User: The target is the F subunit of a microsporidian V-type ATPase, possibly just one domain of it: MKERTLVGLIADEGMVKGFQMTGLVFDKKNPNFHMVTPTTSDEQLEQLFEELVVRPDIAIVFVGDFVAERIKTSMGRWRALVPTVLAIPTKTGCH

The starting binder is a nanobody: DVQLVESGGGLVQPGGSLRLSCAASGDIFRILAMGWYRQAPGKQRELVATITRRGYPYYADSVKGRFTISRDNAKNTVYLQMNSLRPEDTAVYYCNAKATGSGRAIVDYWGQGTLVTVSS

Predicted structure:
Amino acid sequence: MKERTLVGLIADEGMVKGFQMTGLVFDKKNPNFHMVTPTTSDEQLEQLFEELVVRPDIAIVFVGDFVAERIKTSMGRWRALVPTVLAIPTKTGCH
Amino acid sequence: DVQLVESGGGLVQPGGSLRLSCAASGDIFRILAMGWYRQAPGKQRELVATITRRGYPYYADSVKGRFTISRDNAKNTVYLQMNSLRPEDTAVYYCNAKATGSGRAIVDYWGQGTLVTVSS
């Protein structure tokens, strides 16, 4: 288990900016926070998810609910001990 | 399955350099990341470096600035350039691949290891 851990994030602009305001560490050269929109393709969302879950420096990956719905098969199958993957509500998610 | 074959280990003087190679074969489309771990006698296997499909590297603090991981997608091969080698780098170096498993998250595949000895 690594001592230094990052939070991964795939979400809309509001959520990404909100997480950045909490003071959580983000890496500009090897991004752990990904801002996406409803027009981002399913393939791109899947690739971003895969990049984050294989990183040894990430302990938790948060996925915005609208993203989670679009990649729900991959998220539903994700049962590894680390990173933990959690869906979070966003304003972009449908009501 | 995924098969991994390492090469490039050997004996080198302190301050010297070596380049390790790891060729992947088999179900290579399942591979999401590759990397190197090492194990010295009596110690736990430790992460050295990883590189994701997009080419984003990660390095252990003990090797930052001295080691460089890279990949050749056409050959399905990753390399570890090891510069400024120290006696403390002496270990068996193992190639690792992280791949998608059937219905589960990530499966690790390992090579057989290649010995690196740094000694006068």
């Amino acid at each position: 288990m690594k001592e230094r851990t990052l939070v991964g994030l795939i979400a809309d602009e509001g959520m990404v900016k909100g997480f950045q305001m909490t003071g959580l560490v983000f890496d500009k050269k090897n991004p752990n926070f990904h801002m996406v929109t409803p027009t981002t393709s399913d393939e791109q969302l899947e690739q971003l998810f895969e990049e984050l879950v294989v990183r040894p420096d990430i302990a938790i990956v948060f996925v915005g609910d609208f993203v989670a719905e679009r990649i729900k098969t991959s998220m539903g199958r994700w049962r590894a001990l680390v990173p933990t993957v959690l869906a979070i509500p966003t304003k972009t998610g449908c009501h | 399955d995924v098969q991994l074959v390492e090469s490039g280990g050997g004996l080198v003087q302190p301050g010297g350099s070596l380049r390790l190679s790891c060729a992947a074969s088999g179900d290579i489309f399942r591979i999401l990341a590759m990397g190197w771990y090492r194990q010295a006698p009596g110690k736990q296997r430790e992460l050295v470096a990883t590189i994701t499909r997009r080419g984003y590297p990660y390095y252990a603090d003990s090797v930052k600035g001295r080691f460089t991981i890279s990949r050749d997608n056409a050959k399905n091969t990753v390399y570890l350039q090891m510069n400024s080698l120290r006696p403390e780098d002496t270990a068996v170096y193992y190639c690792n691949a992280k791949a998608t498993g059937s219905g589960r998250a990530i499966v690790d595949y390992w090579g057989q290891g290649t010995l690196v000895t740094v000694s006068s």

Where does it sit?

Model: On helical target residues around Glu50, Glu51 and Val54, and loop residues including Asn30, Pro56, Asp57 and Trp78. Numbering runs sequentially along each chain, not by an antibody scheme. All structures and binding outcomes here are predictions, not measurements. Each candidate changes the template, meaning the best binder so far.

User: What happens with isoleucine in place of Leu32 and valine in place of Tyr58?

Model: Leu32, in CDR1, rests on target Glu50 and Val54; Tyr58, in CDR2, on target Pro56 and Asp57. The pair is predicted to be neutral, so the template stays. Both replacements keep those contacts, and Val58 adds target Lys2, suggesting some tolerance for these branched side chains.

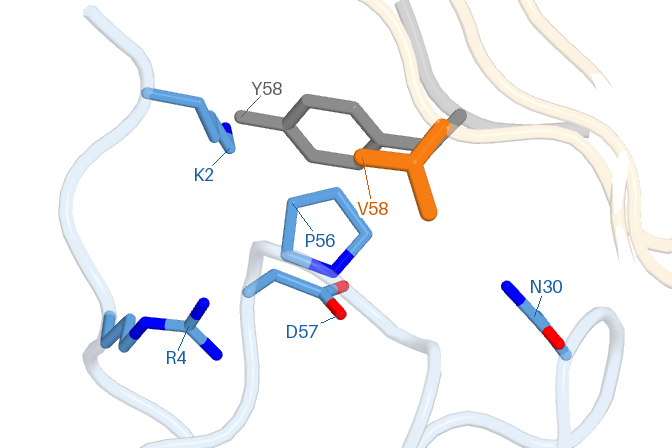
Valine in place of Tyr58 near target Lys2, Pro56 and Asp57, with the old side chain gray, the new orange and target residues blue. Only one of the repeated predictions is pictured each time, with dashes for its possible hydrogen bonds; the text goes by what most predictions agree on, which may be fewer bonds.

User: And isoleucine in place of Leu32 with leucine in place of Tyr58?

Model: From the same starting contacts, the modelled interaction gets weaker, and no reliable placement emerges. Only position 58 differs from the previous candidate, so leucine's shape apparently suits it less than valine's.

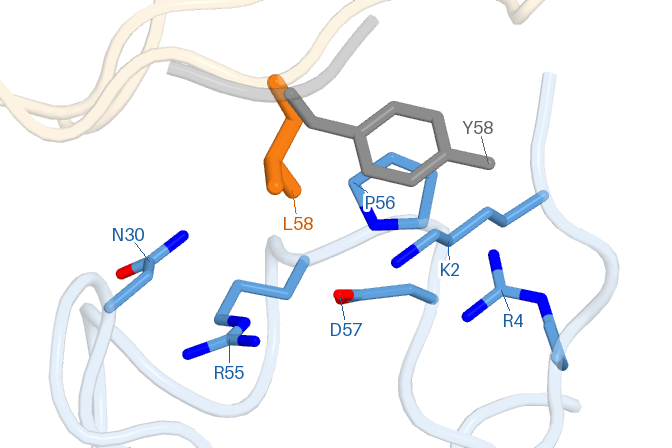
Leucine in place of Tyr58, near target Arg55, Pro56 and Asp57.

User: What about phenylalanine in place of Tyr58, alanine in place of Ser102 and glycine in place of Ala105?

Model: Tyr58 covers target Pro56 and Asp57. In CDR3, Ser102 has no steady partner and Ala105 meets target Trp78. The combination is computed to be favorable and becomes the template. Phe58 keeps both contacts and adds target Glu3, Ala102 remains free, and Gly105 only grazes target Arg77. A nonpolar ring may suit the proline surface, but the three changes share the credit.

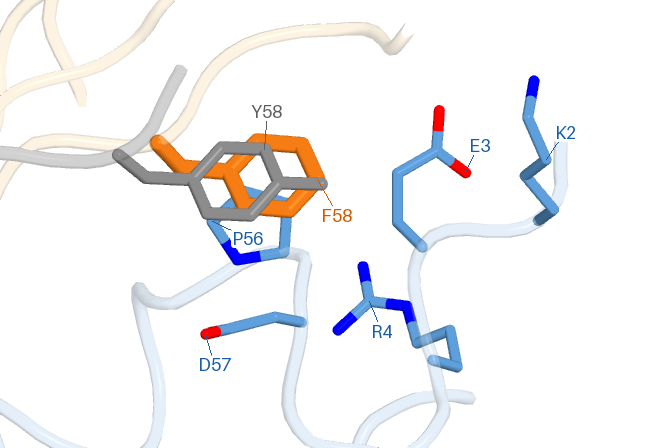
Phenylalanine in place of Tyr58, near target Glu3, Pro56 and Asp57.

User: Suppose we put tyrosine in place of Phe58, serine in place of Ala102 and aspartate in place of Gly105?

Model: These sites hold, respectively, the ring contact just described, no steady contact and a light touch on target Arg77. The result is predicted to be deleterious. Tyr58 loses target Glu3, while Asp105 meets target Arg79 without forming a salt bridge, so its charge may bring little benefit.

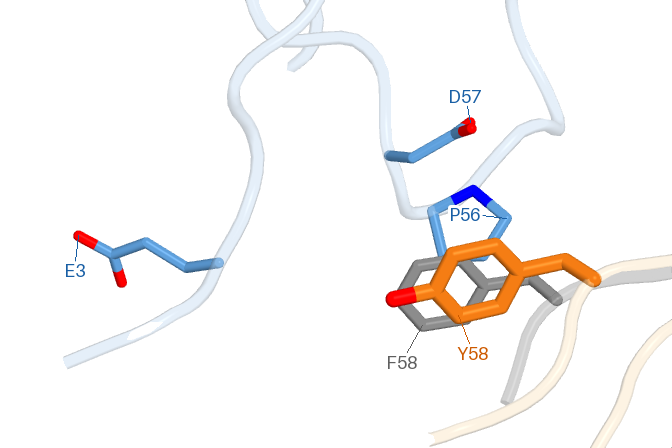
Tyrosine in place of Phe58, near target Glu3, Pro56 and Asp57.

User: How about phenylalanine in place of Leu32 and glycine in place of Arg104?

Model: Leu32 lies against target Glu50 and Val54, while Arg104 in CDR3 brushes target Arg77. The modelled interaction gets much weaker, leaving no dependable structure. A ring may crowd the helix, or glycine may loosen the loop.

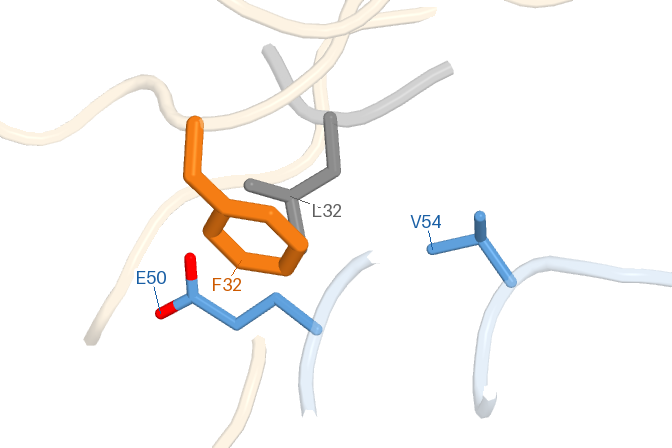
Phenylalanine in place of Leu32, beside target Glu50 and Val54.

User: Threonine in place of Pro57, with lysine in place of Arg104?

Model: Pro57 in CDR2 skims target Asn30, and Arg104 skims target Arg77. The computed effect is neutral, and neither change is kept. Both contacts stay slight, and lysine preserves the positive charge, which may explain the indifference.

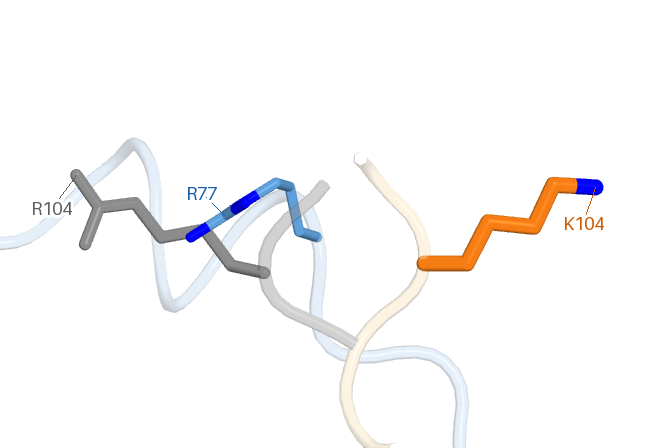
Lysine in place of Arg104 near target Arg77, with the old binder laid onto the new pose.

User: What does tyrosine in place of Phe58 do alongside serine in place of Thr100?

Model: Phe58 contacts target Glu3, Pro56 and Asp57; Thr100 in CDR3 just reaches target Glu50. Together the changes are computed to be unfavorable. Tyr58 hydrogen-bonds to the backbone of target Lys2 but loses target Glu3, and Ser100 has no steady contact. The new bond apparently fails to offset the losses.

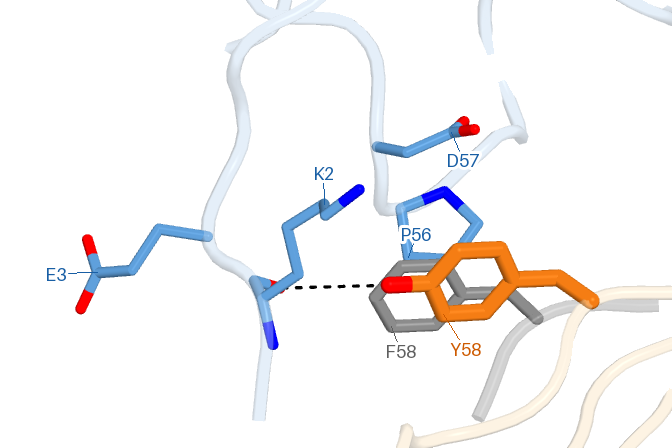
Tyrosine in place of Phe58, near target Lys2, Glu3, Pro56 and Asp57.

User: And lysine in place of Thr52 with histidine in place of Phe58?

Model: Thr52 in CDR2 hydrogen-bonds to target Glu51, and Phe58 lies over target Pro56. This is predicted to be strongly deleterious, with no trustworthy pose. Despite its complementary charge, lysine may be too long to replace threonine's close bond; histidine also makes the ring more polar.

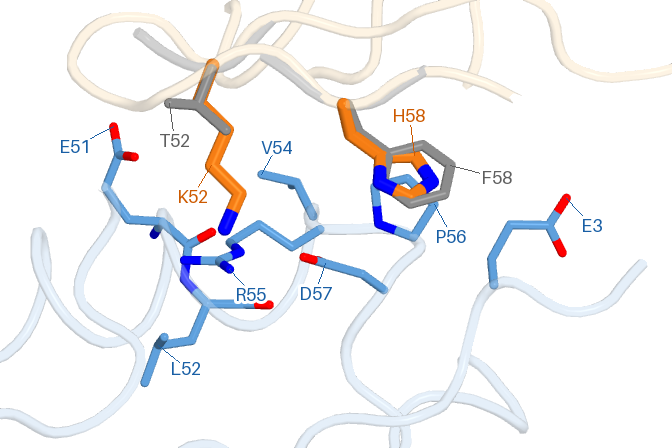
Lysine in place of Thr52 and histidine in place of Phe58, laid onto the earlier design's pose near target Glu51, Val54 and Pro56.

User: What about asparagine in place of Tyr56, isoleucine in place of Pro57 and asparagine in place of Arg104?

Model: Tyr56 in CDR2 leans on target Asn30 and Pro31; the other two graze target Asn30 and Arg77, respectively. The modelled interaction gets stronger, giving a new template. Asn56 keeps target Asn30 and hydrogen-bonds to target Glu51, Ile57 still touches lightly, and Phe58 gains target Asn30 and Arg55. Asn104 removes a positive charge near target Arg77 and Arg79. Both the added bond and reduced repulsion could contribute.

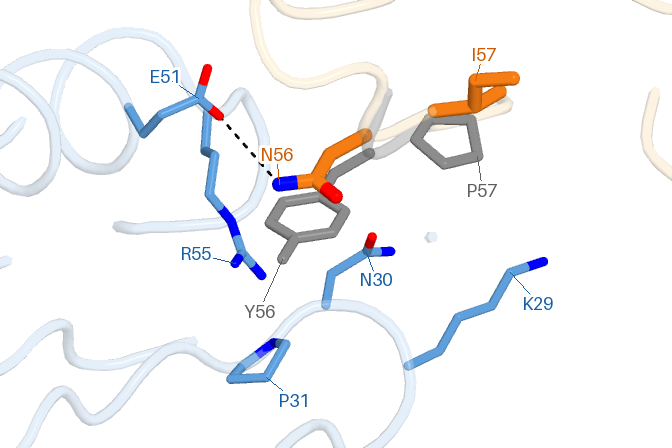
Asparagine in place of Tyr56 and isoleucine in place of Pro57, near target Asn30, Pro31 and Glu51.

User: Consider valine in place of Leu32, histidine in place of Thr52 and glutamine in place of Gly103.

Model: Leu32 and Thr52 hold the target helix at Glu50, Glu51 and Val54, while Gly103 in CDR3 brushes target Arg77 and Arg79. The set is computed to be highly unfavorable, and its placement is uncertain. Histidine may disrupt the bond to target Glu51, and valine may leave a gap.

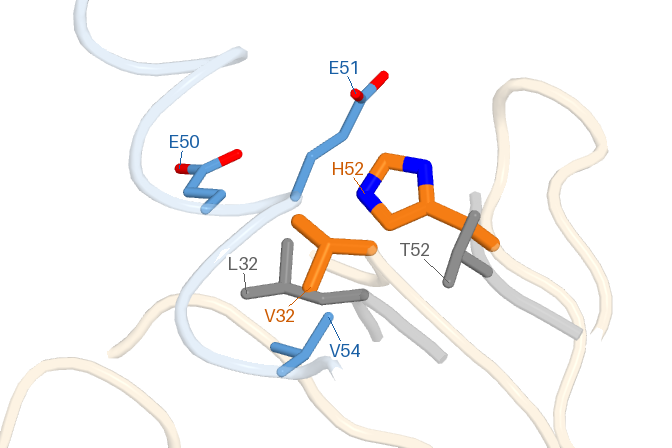
Histidine in place of Thr52 and valine in place of Leu32, near target Glu50, Glu51 and Val54.

User: And histidine in place of Thr52, lysine in place of Asn56 and tyrosine in place of Ile106?

Model: Thr52 and Asn56 both bond to target Glu51; Ile106 in CDR3 nestles against target Val53, Val54 and Trp78. The modelled interaction gets far weaker, with no convincing arrangement. Replacing both hydrogen-bond donors may be costly, and tyrosine may overfill the hydrophobic patch.

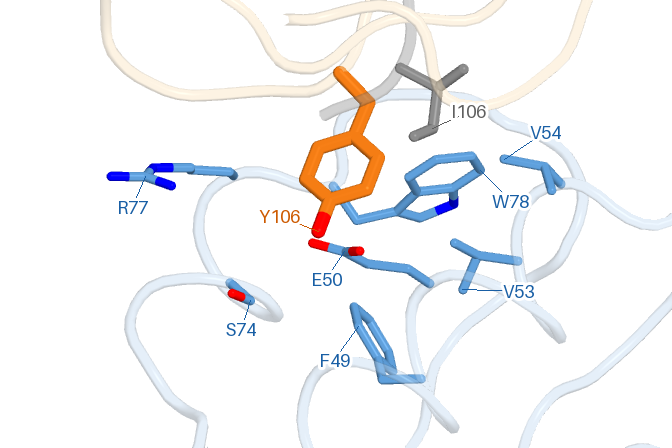
Tyrosine in place of Ile106, near target Val53, Val54 and Trp78.

User: How does lysine in place of Arg54 fare with methionine in place of Thr100?

Model: The binder's Arg54, in CDR2, rests on target Glu51 and bonds to it through the backbone; Thr100 grazes target Glu50. The pair is predicted to be beneficial and joins the template. Lys54 preserves both interactions, and Met100 lightly reaches target Phe49, Glu50 and Arg77. Its longer nonpolar chain may help, though such faint contacts explain little.

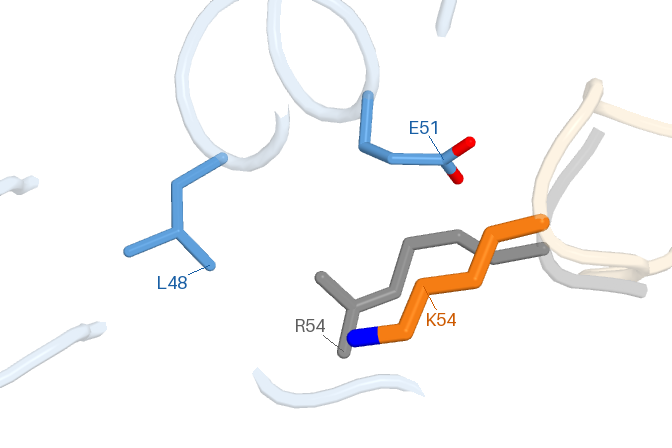
Lysine in place of Arg54, near target Leu48 and Glu51.

User: What about tyrosine in place of Phe58 and serine in place of Met100?

Model: Phe58 now spans target Met1, Asn30, Arg55, Pro56 and Asp57, and Met100 has those faint contacts. The computed effect is unfavorable. Tyr58 gains a hydrogen bond to target Arg55 but loses target Met1, and Ser100 has no steady partner. Lost nonpolar contact at either site could be responsible.

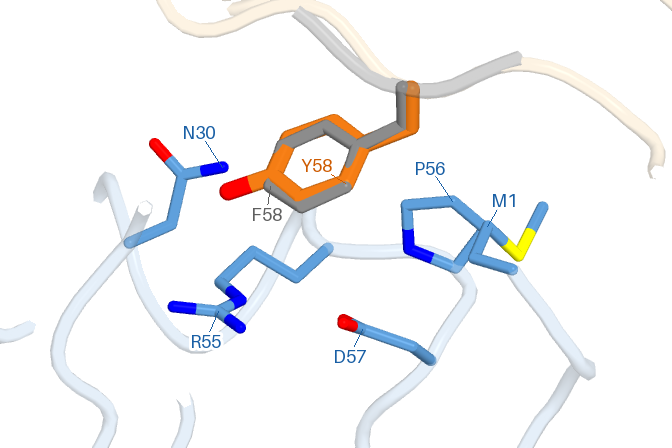
Tyrosine in place of Phe58, near target Met1, Arg55 and Pro56.

User: Leucine in place of Phe58, phenylalanine in place of Tyr59 and tyrosine in place of Lys98?

Model: Phe58 covers that same patch, neighboring Tyr59 bonds backbone to backbone with target Met1, and Lys98 in CDR3 brushes target Val54. A strongly deleterious effect is predicted, and the pose is unreliable. Leucine at 58 is again a suspect, although added bulk at 98 could also interfere.

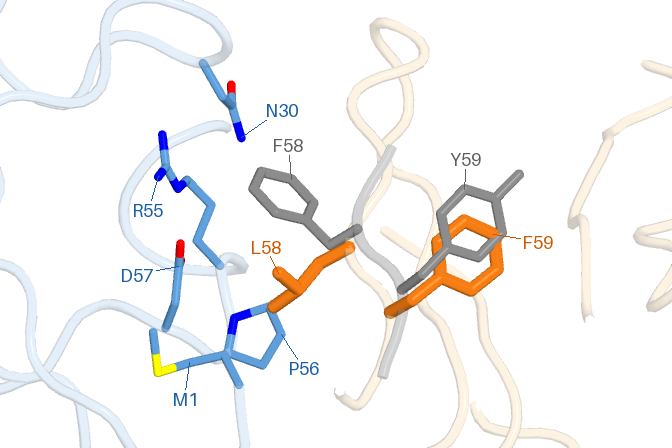
Leucine in place of Phe58 and phenylalanine in place of Tyr59, near target Met1, Pro56 and Asp57.

User: What follows from alanine in place of Lys54 and tryptophan in place of Gly103?

Model: Lys54 has the backbone bond and packing with target Glu51; Gly103 skims target Arg77 and Arg79. The modelled interaction gets stronger, and the template takes both changes. Ala54 keeps both interactions, suggesting that a positive charge is unnecessary here, and the binder's Arg53 gains a backbone bond to target Glu51. Trp103 only grazes the target arginines, so its contribution is unclear.

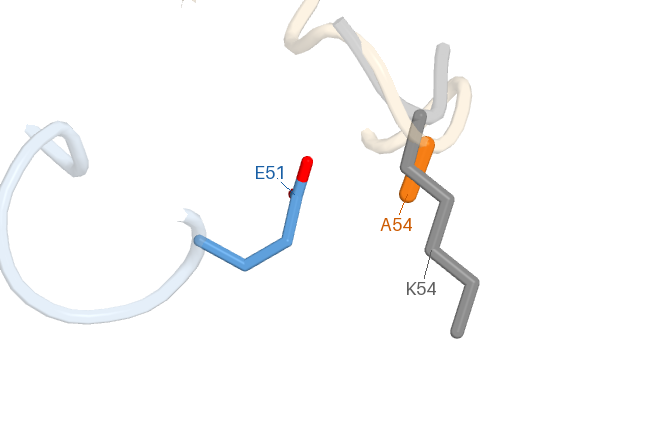
Alanine in place of Lys54, beside target Glu51.

User: And isoleucine in place of Leu32 with phenylalanine in place of Ala33?

Model: Both CDR1 residues touch target Val54, and Leu32 also meets target Glu50. The pair is computed to be very unfavorable, with no credible pose. Since an earlier candidate tolerates Ile32, the likelier cause is a large ring in alanine's small space.

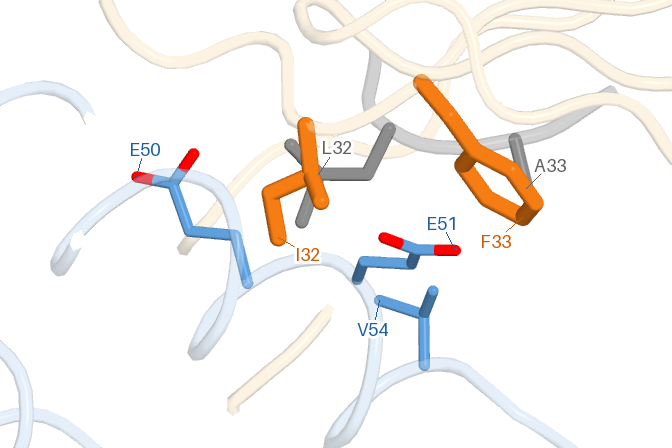
Isoleucine in place of Leu32 and phenylalanine in place of Ala33, near target Glu50, Glu51 and Val54.

User: Which design comes out best overall?

Model: The template carrying Ala54, Asn56, Ile57, Phe58, Met100, Ala102, Trp103, Asn104 and Gly105. Its interface is confidently modelled, and its predicted interaction is far stronger than the starting binder's.

Its sequence is: DVQLVESGGGLVQPGGSLRLSCAASGDIFRILAMGWYRQAPGKQRELVATITRAGNIFYADSVKGRFTISRDNAKNTVYLQMNSLRPEDTAVYYCNAKAMGAWNGIVDYWGQGTLVTVSS

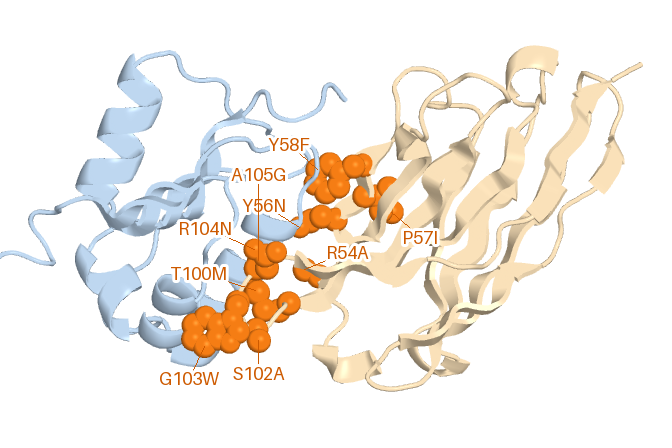
The whole final complex, target pale blue and binder pale orange, with side chains that differ from the start as orange spheres.

User: So what does this target want from a binder?

Model: The predictions favor compact hydrogen-bonding partners for target Glu51: binder Thr52 and Asn56, supported by backbone bonds from positions 53 and 54, where alanine suffices at 54. Binder Arg53 supplies a salt bridge to target Glu50.

They also favor fitted nonpolar contacts: binder Leu32 and little Ala33 on target Val54, Phe58 over target Pro56 and its neighbors, and Met100 and Ile106 against target Trp78. Near the target's Arg77 and Arg79, neutral residues appear suitable.

They discourage rings at binder positions 32 and 33, lysine or histidine at 52, and leucine, histidine or a return to tyrosine at 58. Because changes come in groups, these preferences are inferences, best supported where they recur.